Designing a nanobody against a PA2169 family four-helix-bundle protein

An asparagine, able both to donate and to accept hydrogen bonds, sits amid a helical site on the target, a PA2169 family four-helix-bundle protein.

The target sequence is: MGSAAKSLVETEGILRIVIEHLIDGQEGFQKLGESAKDETLKRLFLGESLKRAQFRGELESILHQEGVRDLHETGTAAGAFIRIWNGLAARLTGDDGILKAAEEAEHTVIEAYNDALSRDLPDPVKQVLAEQALWIVGRHNAIRSARENGTD

The starting nanobody is: QVQLQESGGGTVQPGGSLKLSCSAAPEITSRINAMGWFRQAPGQEREFVAGIRLKSGSTYYADSVKGRFTISRDNAMNAVYLQMNSVKAEDTAVYYCAASELTGLLPREGAYSYWGQGTQVTVSS

Co-folded model of the target and the binder:
Amino acid sequence: MGSAAKSLVETEGILRIVIEHLIDGQEGFQKLGESAKDETLKRLFLGESLKRAQFRGELESILHQEGVRDLHETGTAAGAFIRIWNGLAARLTGDDGILKAAEEAEHTVIEAYNDALSRDLPDPVKQVLAEQALWIVGRHNAIRSARENGTD
Amino acid sequence: QVQLQESGGGTVQPGGSLKLSCSAAPEITSRINAMGWFRQAPGQEREFVAGIRLKSGSTYYADSVKGRFTISRDNAMNAVYLQMNSVKAEDTAVYYCAASELTGLLPREGAYSYWGQGTQVTVSS
Repeated sequence: MGSAAKSLVETEGILRIVIEHLIDGQEGFQKLGESAKDETLKRLFLGESLKRAQFRGELESILHQEGVRDLHETGTAAGAFIRIWNGLAARLTGDDGILKAAEEAEHTVIEAYNDALSRDLPDPVKQVLAEQALWIVGRHNAIRSARENGTD
Repeated sequence: QVQLQESGGGTVQPGGSLKLSCSAAPEITSRINAMGWFRQAPGQEREFVAGIRLKSGSTYYADSVKGRFTISRDNAMNAVYLQMNSVKAEDTAVYYCAASELTGLLPREGAYSYWGQGTQVTVSS
């Protein structure tokens, strides 16, 4: 197996998994933001949705530069965020429930980035993933802090 | 809620030694993959000191402490230690224990989700 061809195929596979989580998060945080009653939480979750779309575009741009053609699909009903949301959304009451759902869903996307960053990826790709992961962890910490310090 | 608790801080003379300890609460031990030490001197930004990947035991050190400080973990992987040898006045700071769900990015402060309250280390003659 050619080294360059193997590396491209491996990079594509790794990034597609992260992109799937980003699409699920984009949709899930949009729904959480629409459901939140507190204006600060609403802005935080809708902003999270937009950042996931931005991160998705950054990874898709990398795949375009590597010659990958079919970048427009993949956000699946089987995504971990969608499963967590479906299990909790029918029973959500108030902003505390929404914060709990958001916190649980973030563990899944953090694990996806952890897995991707452990792989043998080109350094520029790892750097993009690292900055995205740091942003996501920072937002996850903010959500946890808001829940622990008392939401209204 | 204290999820990481530091101990072992105090006053030490230049050239002396001190050992810091940090324990992780049971509710986070299944989620964390790395732990580390950061420090903050008055008027300074918080800076990375040392980190360890809990499963592999791989360690990373800031250049300013290499050869003088050693990070280690207990066999249950729910506590870490910082052995500080040959301490200098510039090591005076509040030392914070931190834990991350990521295995990489040990020097990056933003990778850490759990933080202790800090323990003061003062190096003075």

That asparagine is target N114, which the binder meets with its CDR3 loop. Numbering runs sequentially along each chain and follows no antibody scheme. Every structure and outcome here is computed, not measured in a laboratory. Each trial makes replacements in the template, the best binder so far, and is compared with it.

1. What do E101L, T103P and S113A do in CDR3? They bring a large predicted loss. In the template, these positions hydrogen-bond to target H107, N114 and N141, respectively. The new side chains cannot make such bonds, and proline also lacks a backbone NH. That may explain the loss, but the variant has no reliable pose to inspect.

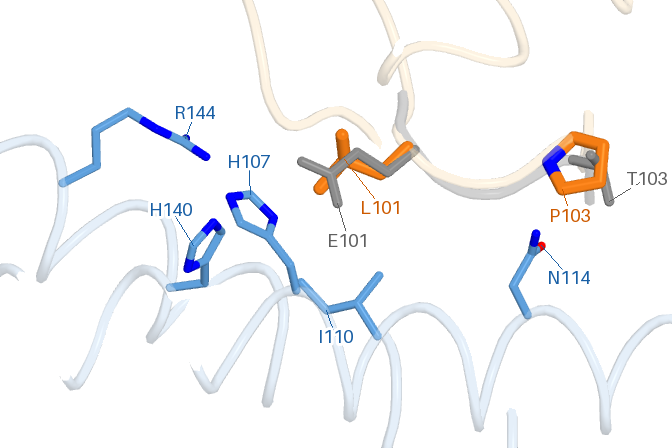
E101L and T103P are laid onto the template's pose near target H107, I110 and N114, with old side chains gray, new ones orange and target residues blue. Throughout, dashed lines are the polar contacts of just the one model drawn; a bond that most other predictions lack is treated as absent in the text.

2. How do L102V, L105Y and Y114F fare in CDR3? The variant scores far below the template. Binder L102 originally rests against target N114, L105 against A130 and L134, and Y114 against R144. Shortening one leucine, enlarging another and removing a hydroxyl may spoil this fit, although the new contacts are uncertain.

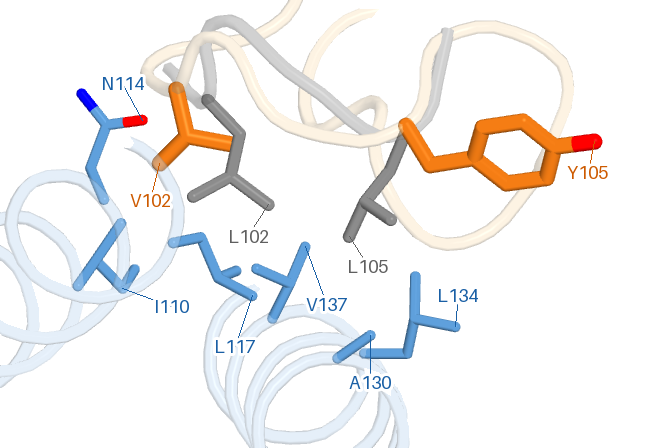
L102V and L105Y are overlaid on the template's pose beside target N114, A130 and L134.

3. What follows from S30Y in CDR1 with G104Y and S113A in CDR3? The result is a predicted gain, and all three enter the template. Where glycine only grazed target N114, binder Y104 lies against target L117 and S118. Binder Y30 finds no lasting contact, and A113 gives up serine's hydrogen bond to target N141. Elsewhere, binder R31 trades its hydrogen bond to target H107 for a salt bridge with E103, binder L102 shifts from target N114 to A133 and V137, and binder Y112 loses its backbone bond to target N141. Added nonpolar packing plausibly outweighs the lost bonds, but no replacement can take sole credit.

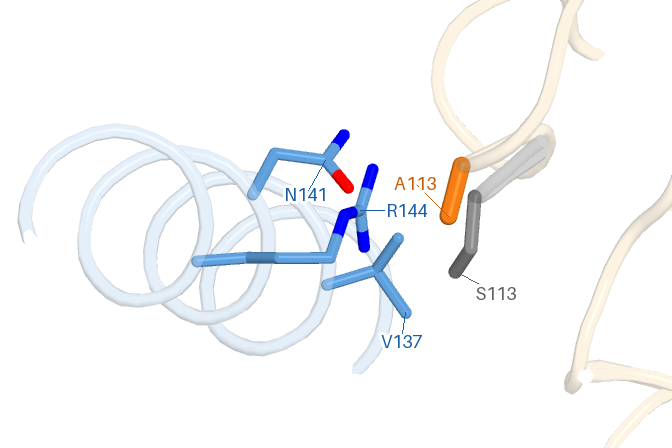
S113A is shown with target V137, N141 and R144.

4. What happens with N33S in CDR1, S56T in CDR2 and A111E in CDR3? The set is computed to be strongly unfavorable. In the template, N33 hydrogen-bonds to target E111, while binder S56 has no steady partner and binder A111 skims target L134 and V137. The variant cannot be placed reliably, but serine may be too short for the bond, and glutamate may bring charge too near a nonpolar patch.

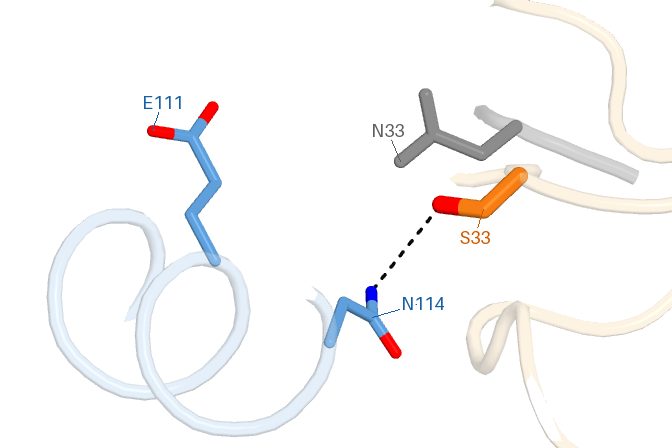
N33S appears beside target E111 and N114.

5. How does CDR3 respond to E101Y, G110L and A113T? The variant scores about level with the template, which stays. Binder Y101 keeps its contact with target I110 and its backbone bond to N114, and leans on H107 and H140 in place of glutamate's hydrogen bond to H140. Binder T113 hydrogen-bonds to target N141 and meets R144, while binder L110 only brushes the surface. Binder R31 loses its salt bridge, so gains and losses may cancel.

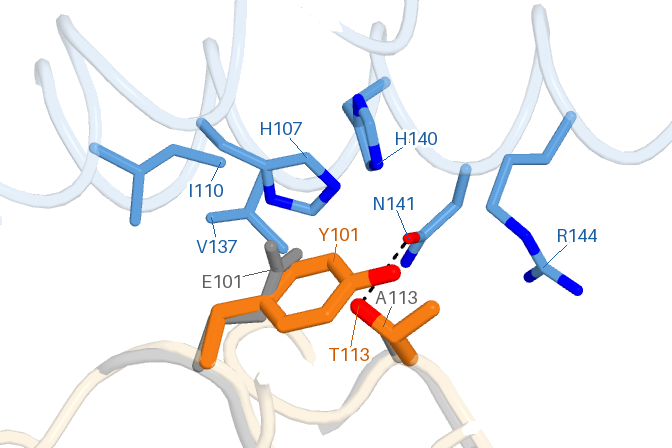
E101Y and A113T are drawn with target H107, I110, H140, N141 and R144.

6. What comes of K55R in CDR2 with A111E and Y112G in CDR3? A large predicted loss follows, with no dependable pose. In the template, K55 has no stable contact and Y112 only grazes target N141, so lost contacts explain little. Charge near target L134 and V137, or a loop loosened by glycine, could be responsible.

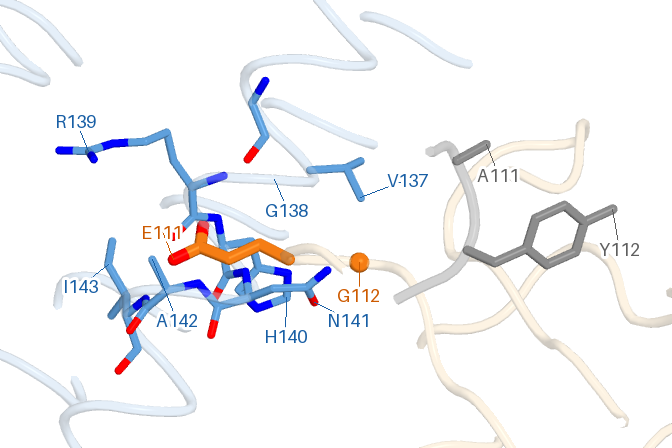
A111E and Y112G are laid onto the template's pose near target V137, H140 and N141.

7. And if N33S and K55R accompany A111E? This variant also scores far below the template. Its contacts are unresolved, but as in trial 4 it risks the bond from binder N33 to target E111 and puts a carboxylate by nonpolar residues. Changing the accompanying CDR2 replacement brings no rescue.

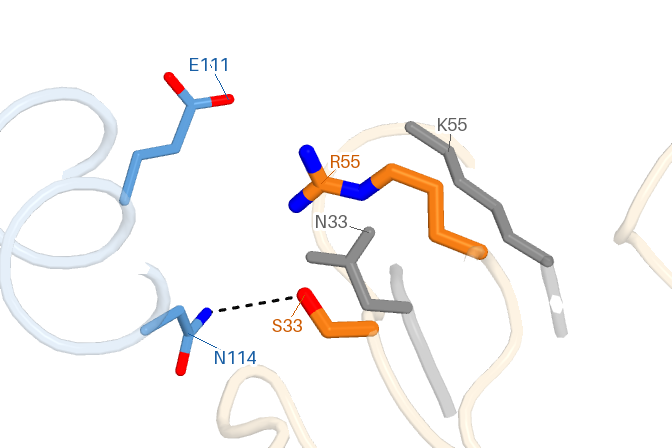
The variant carrying N33S and K55R is shown near target E111 and N114.

8. What about N33S, A111E and Y112G together? They are computed to be strongly unfavorable, and no trustworthy pose emerges. Binder A111E is common to trials 4, 6, 7 and 8, which suggests that glutamate suits target L134 and V137 poorly. It is never tried alone, however.

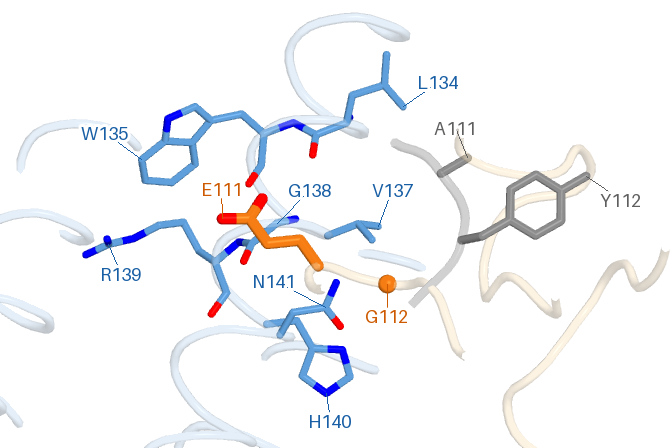
A111E and Y112G are superimposed on the template's pose beside target L134, V137 and N141.

9. Where do L102Y, L105E and A113D in CDR3 leave the design? It scores far below the template. Binder L102 and L105 had covered target A133, V137, A130 and L134, a nonpolar strip well matched to leucine. The new arrangement is uncertain, but a bulky ring may crowd that strip, and acidic groups are costly to bury.

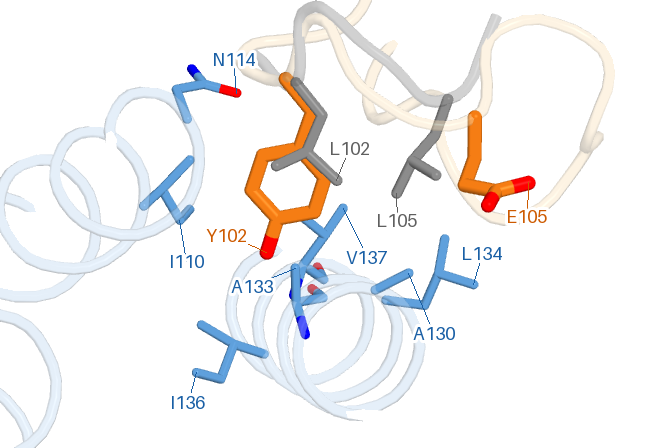
L102Y and L105E are laid onto the template's pose by target A130, A133, L134 and V137.

10. What is the effect of T103V, A111F and Y114F in CDR3? The predicted loss is large. Binder T103 has a backbone hydrogen bond to target N114, which valine could in principle keep. Phenylalanine may be too big where alanine skimmed target L134 and V137, or the hydroxyl of binder Y114 may matter. Without a reliable pose, the cause stays open.

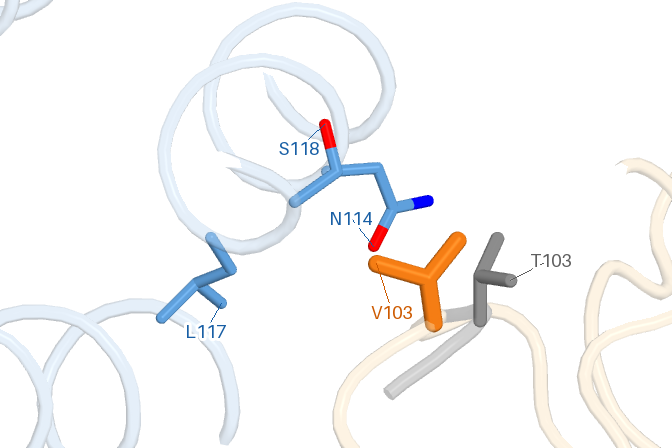
T103V is shown with target N114, L117 and S118.

11. How do R108Y, A113L and Y114F in CDR3 compare? They are computed to be highly unfavorable. In the template, R108 forms a salt bridge with target E131 and lies along L134. Tyrosine cannot supply that charge, a plausible cost, though the variant's contacts are unknown and the two replacements near target R144 may contribute.

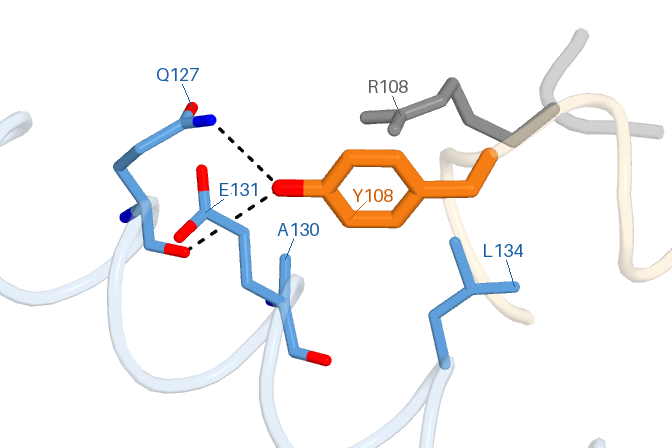
R108Y appears with target A130, E131 and L134.

12. What do Y104F, Y112T and Y114V make of CDR3? Replacing these tyrosines gives a large predicted loss and an uncertain pose. Phenylalanine keeps the ring that meets target L117 and S118 but drops its hydroxyl. Threonine and valine remove the rings near target N141 and R144, perhaps reducing packing or reshaping the loop.

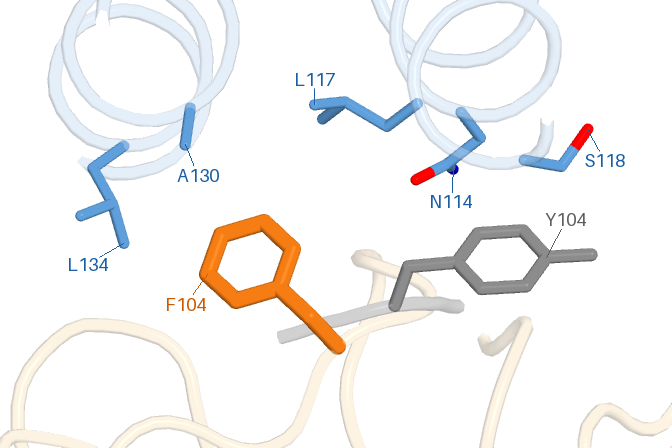
Y104F is drawn beside target N114, L117 and S118.

13. How does N33D in CDR1 combine with G110Y and Y114A in CDR3? The combination scores far below the template. Aspartate would face like charge at target E111, tyrosine adds bulk near target L134, and alanine removes the ring against target R144. Each is a possible cause, since the new interface cannot be modelled with confidence.

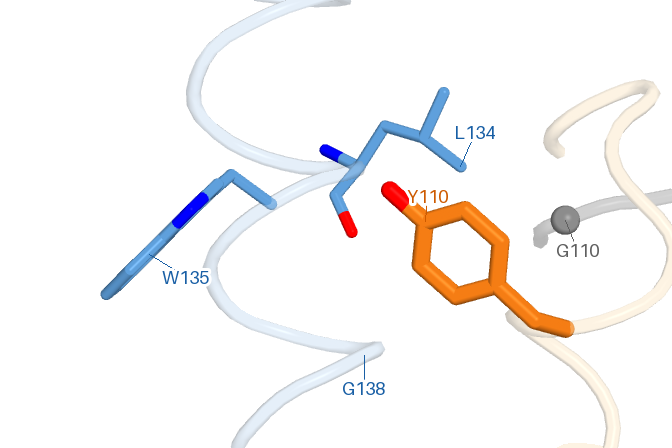
G110Y is shown near target L134, W135 and G138.

14. What results from E101R, Y104E and A113S in CDR3? They are computed to be very unfavorable, with no settled pose. Binder E101 had hydrogen-bonded to target H140 and rested on I110. Tyrosine is tolerated there in trial 5, so negative charge seems dispensable, though arginine may still fit badly. Losing the binder's ring against target L117 could also hurt.

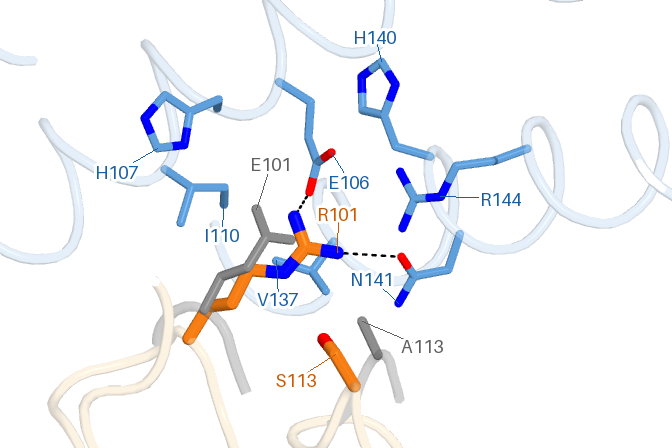
E101R and A113S appear with target H107, I110, H140 and N141.

15. What happens with K55R and S56T in CDR2 and P107L in CDR3? The variant scores above the template and takes its place. None of these positions touches the target steadily, before or after. Elsewhere, binder T103 gains a hydrogen bond and packing with target N114, binder R31 swaps its salt bridge with target E103 for a bond to that residue's backbone, and binder L102 leaves target A133. An indirect effect on loop shape is possible, but the contacts do not clearly explain the gain.

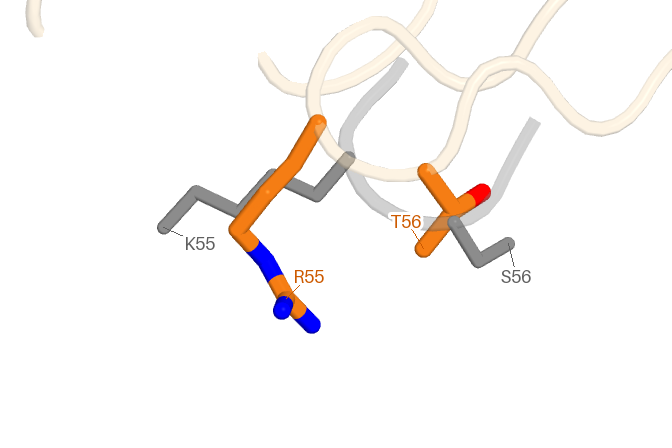
K55R and S56T are shown with no target residue near enough to draw.

16. How do N33M in CDR1 and L102G and Y114N in CDR3 fare? They produce a large predicted loss, and the template stays. Methionine is a poor substitute in the hydrogen bond to target E111, glycine has no side chain to cover target V137, and asparagine offers target R144 no ring. Any of these may matter, as the variant's placement is unreliable.

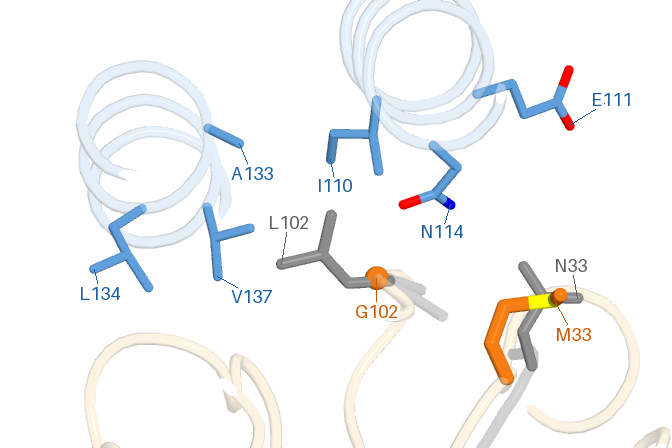
L102G and N33M are drawn with target E111, N114, A133 and V137.

The best design comes from trial 15 and carries S30Y, K55R, S56T, G104Y, P107L and S113A. It scores far above the starting nanobody, and its interface is predicted with confidence.

Its sequence is: QVQLQESGGGTVQPGGSLKLSCSAAPEITYRINAMGWFRQAPGQEREFVAGIRLRTGSTYYADSVKGRFTISRDNAMNAVYLQMNSVKAEDTAVYYCAASELTYLLLREGAYAYWGQGTQVTVSS

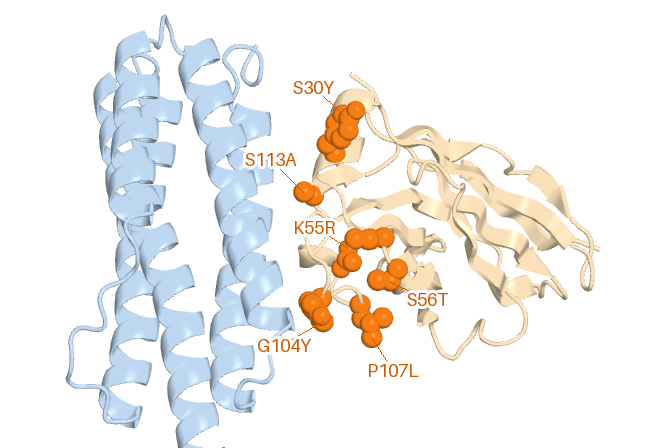
The whole final complex shows the target in pale blue and the binder in pale orange, with side chains that differ from the start as orange spheres.

The predictions favor a binder whose CDR3 pairs polar contacts around target N114 with nonpolar cover beside it. Binder E101 and T103 hydrogen-bond to that asparagine, and E101 also bonds to target H107 and H140, though tyrosine can stand in for it in one combination. Leucines at binder 102 and 105 suit target V137, A130 and L134, while tyrosines at binder 104 and 114 suit target L117, S118 and R144. Binder R108 supplies a positive charge for target E131. From CDR1, R31 and N33 offer hydrogen bonds to the target's E103 backbone and to E111.

The predictions disfavor sets that put charge or bulk at binder 111, place acids at binder 104 or 105, or replace binder N33, L102, T103, L105, R108, Y112 or Y114. Because replacements always come in groups, these are cautions about combinations more than verdicts on single residues.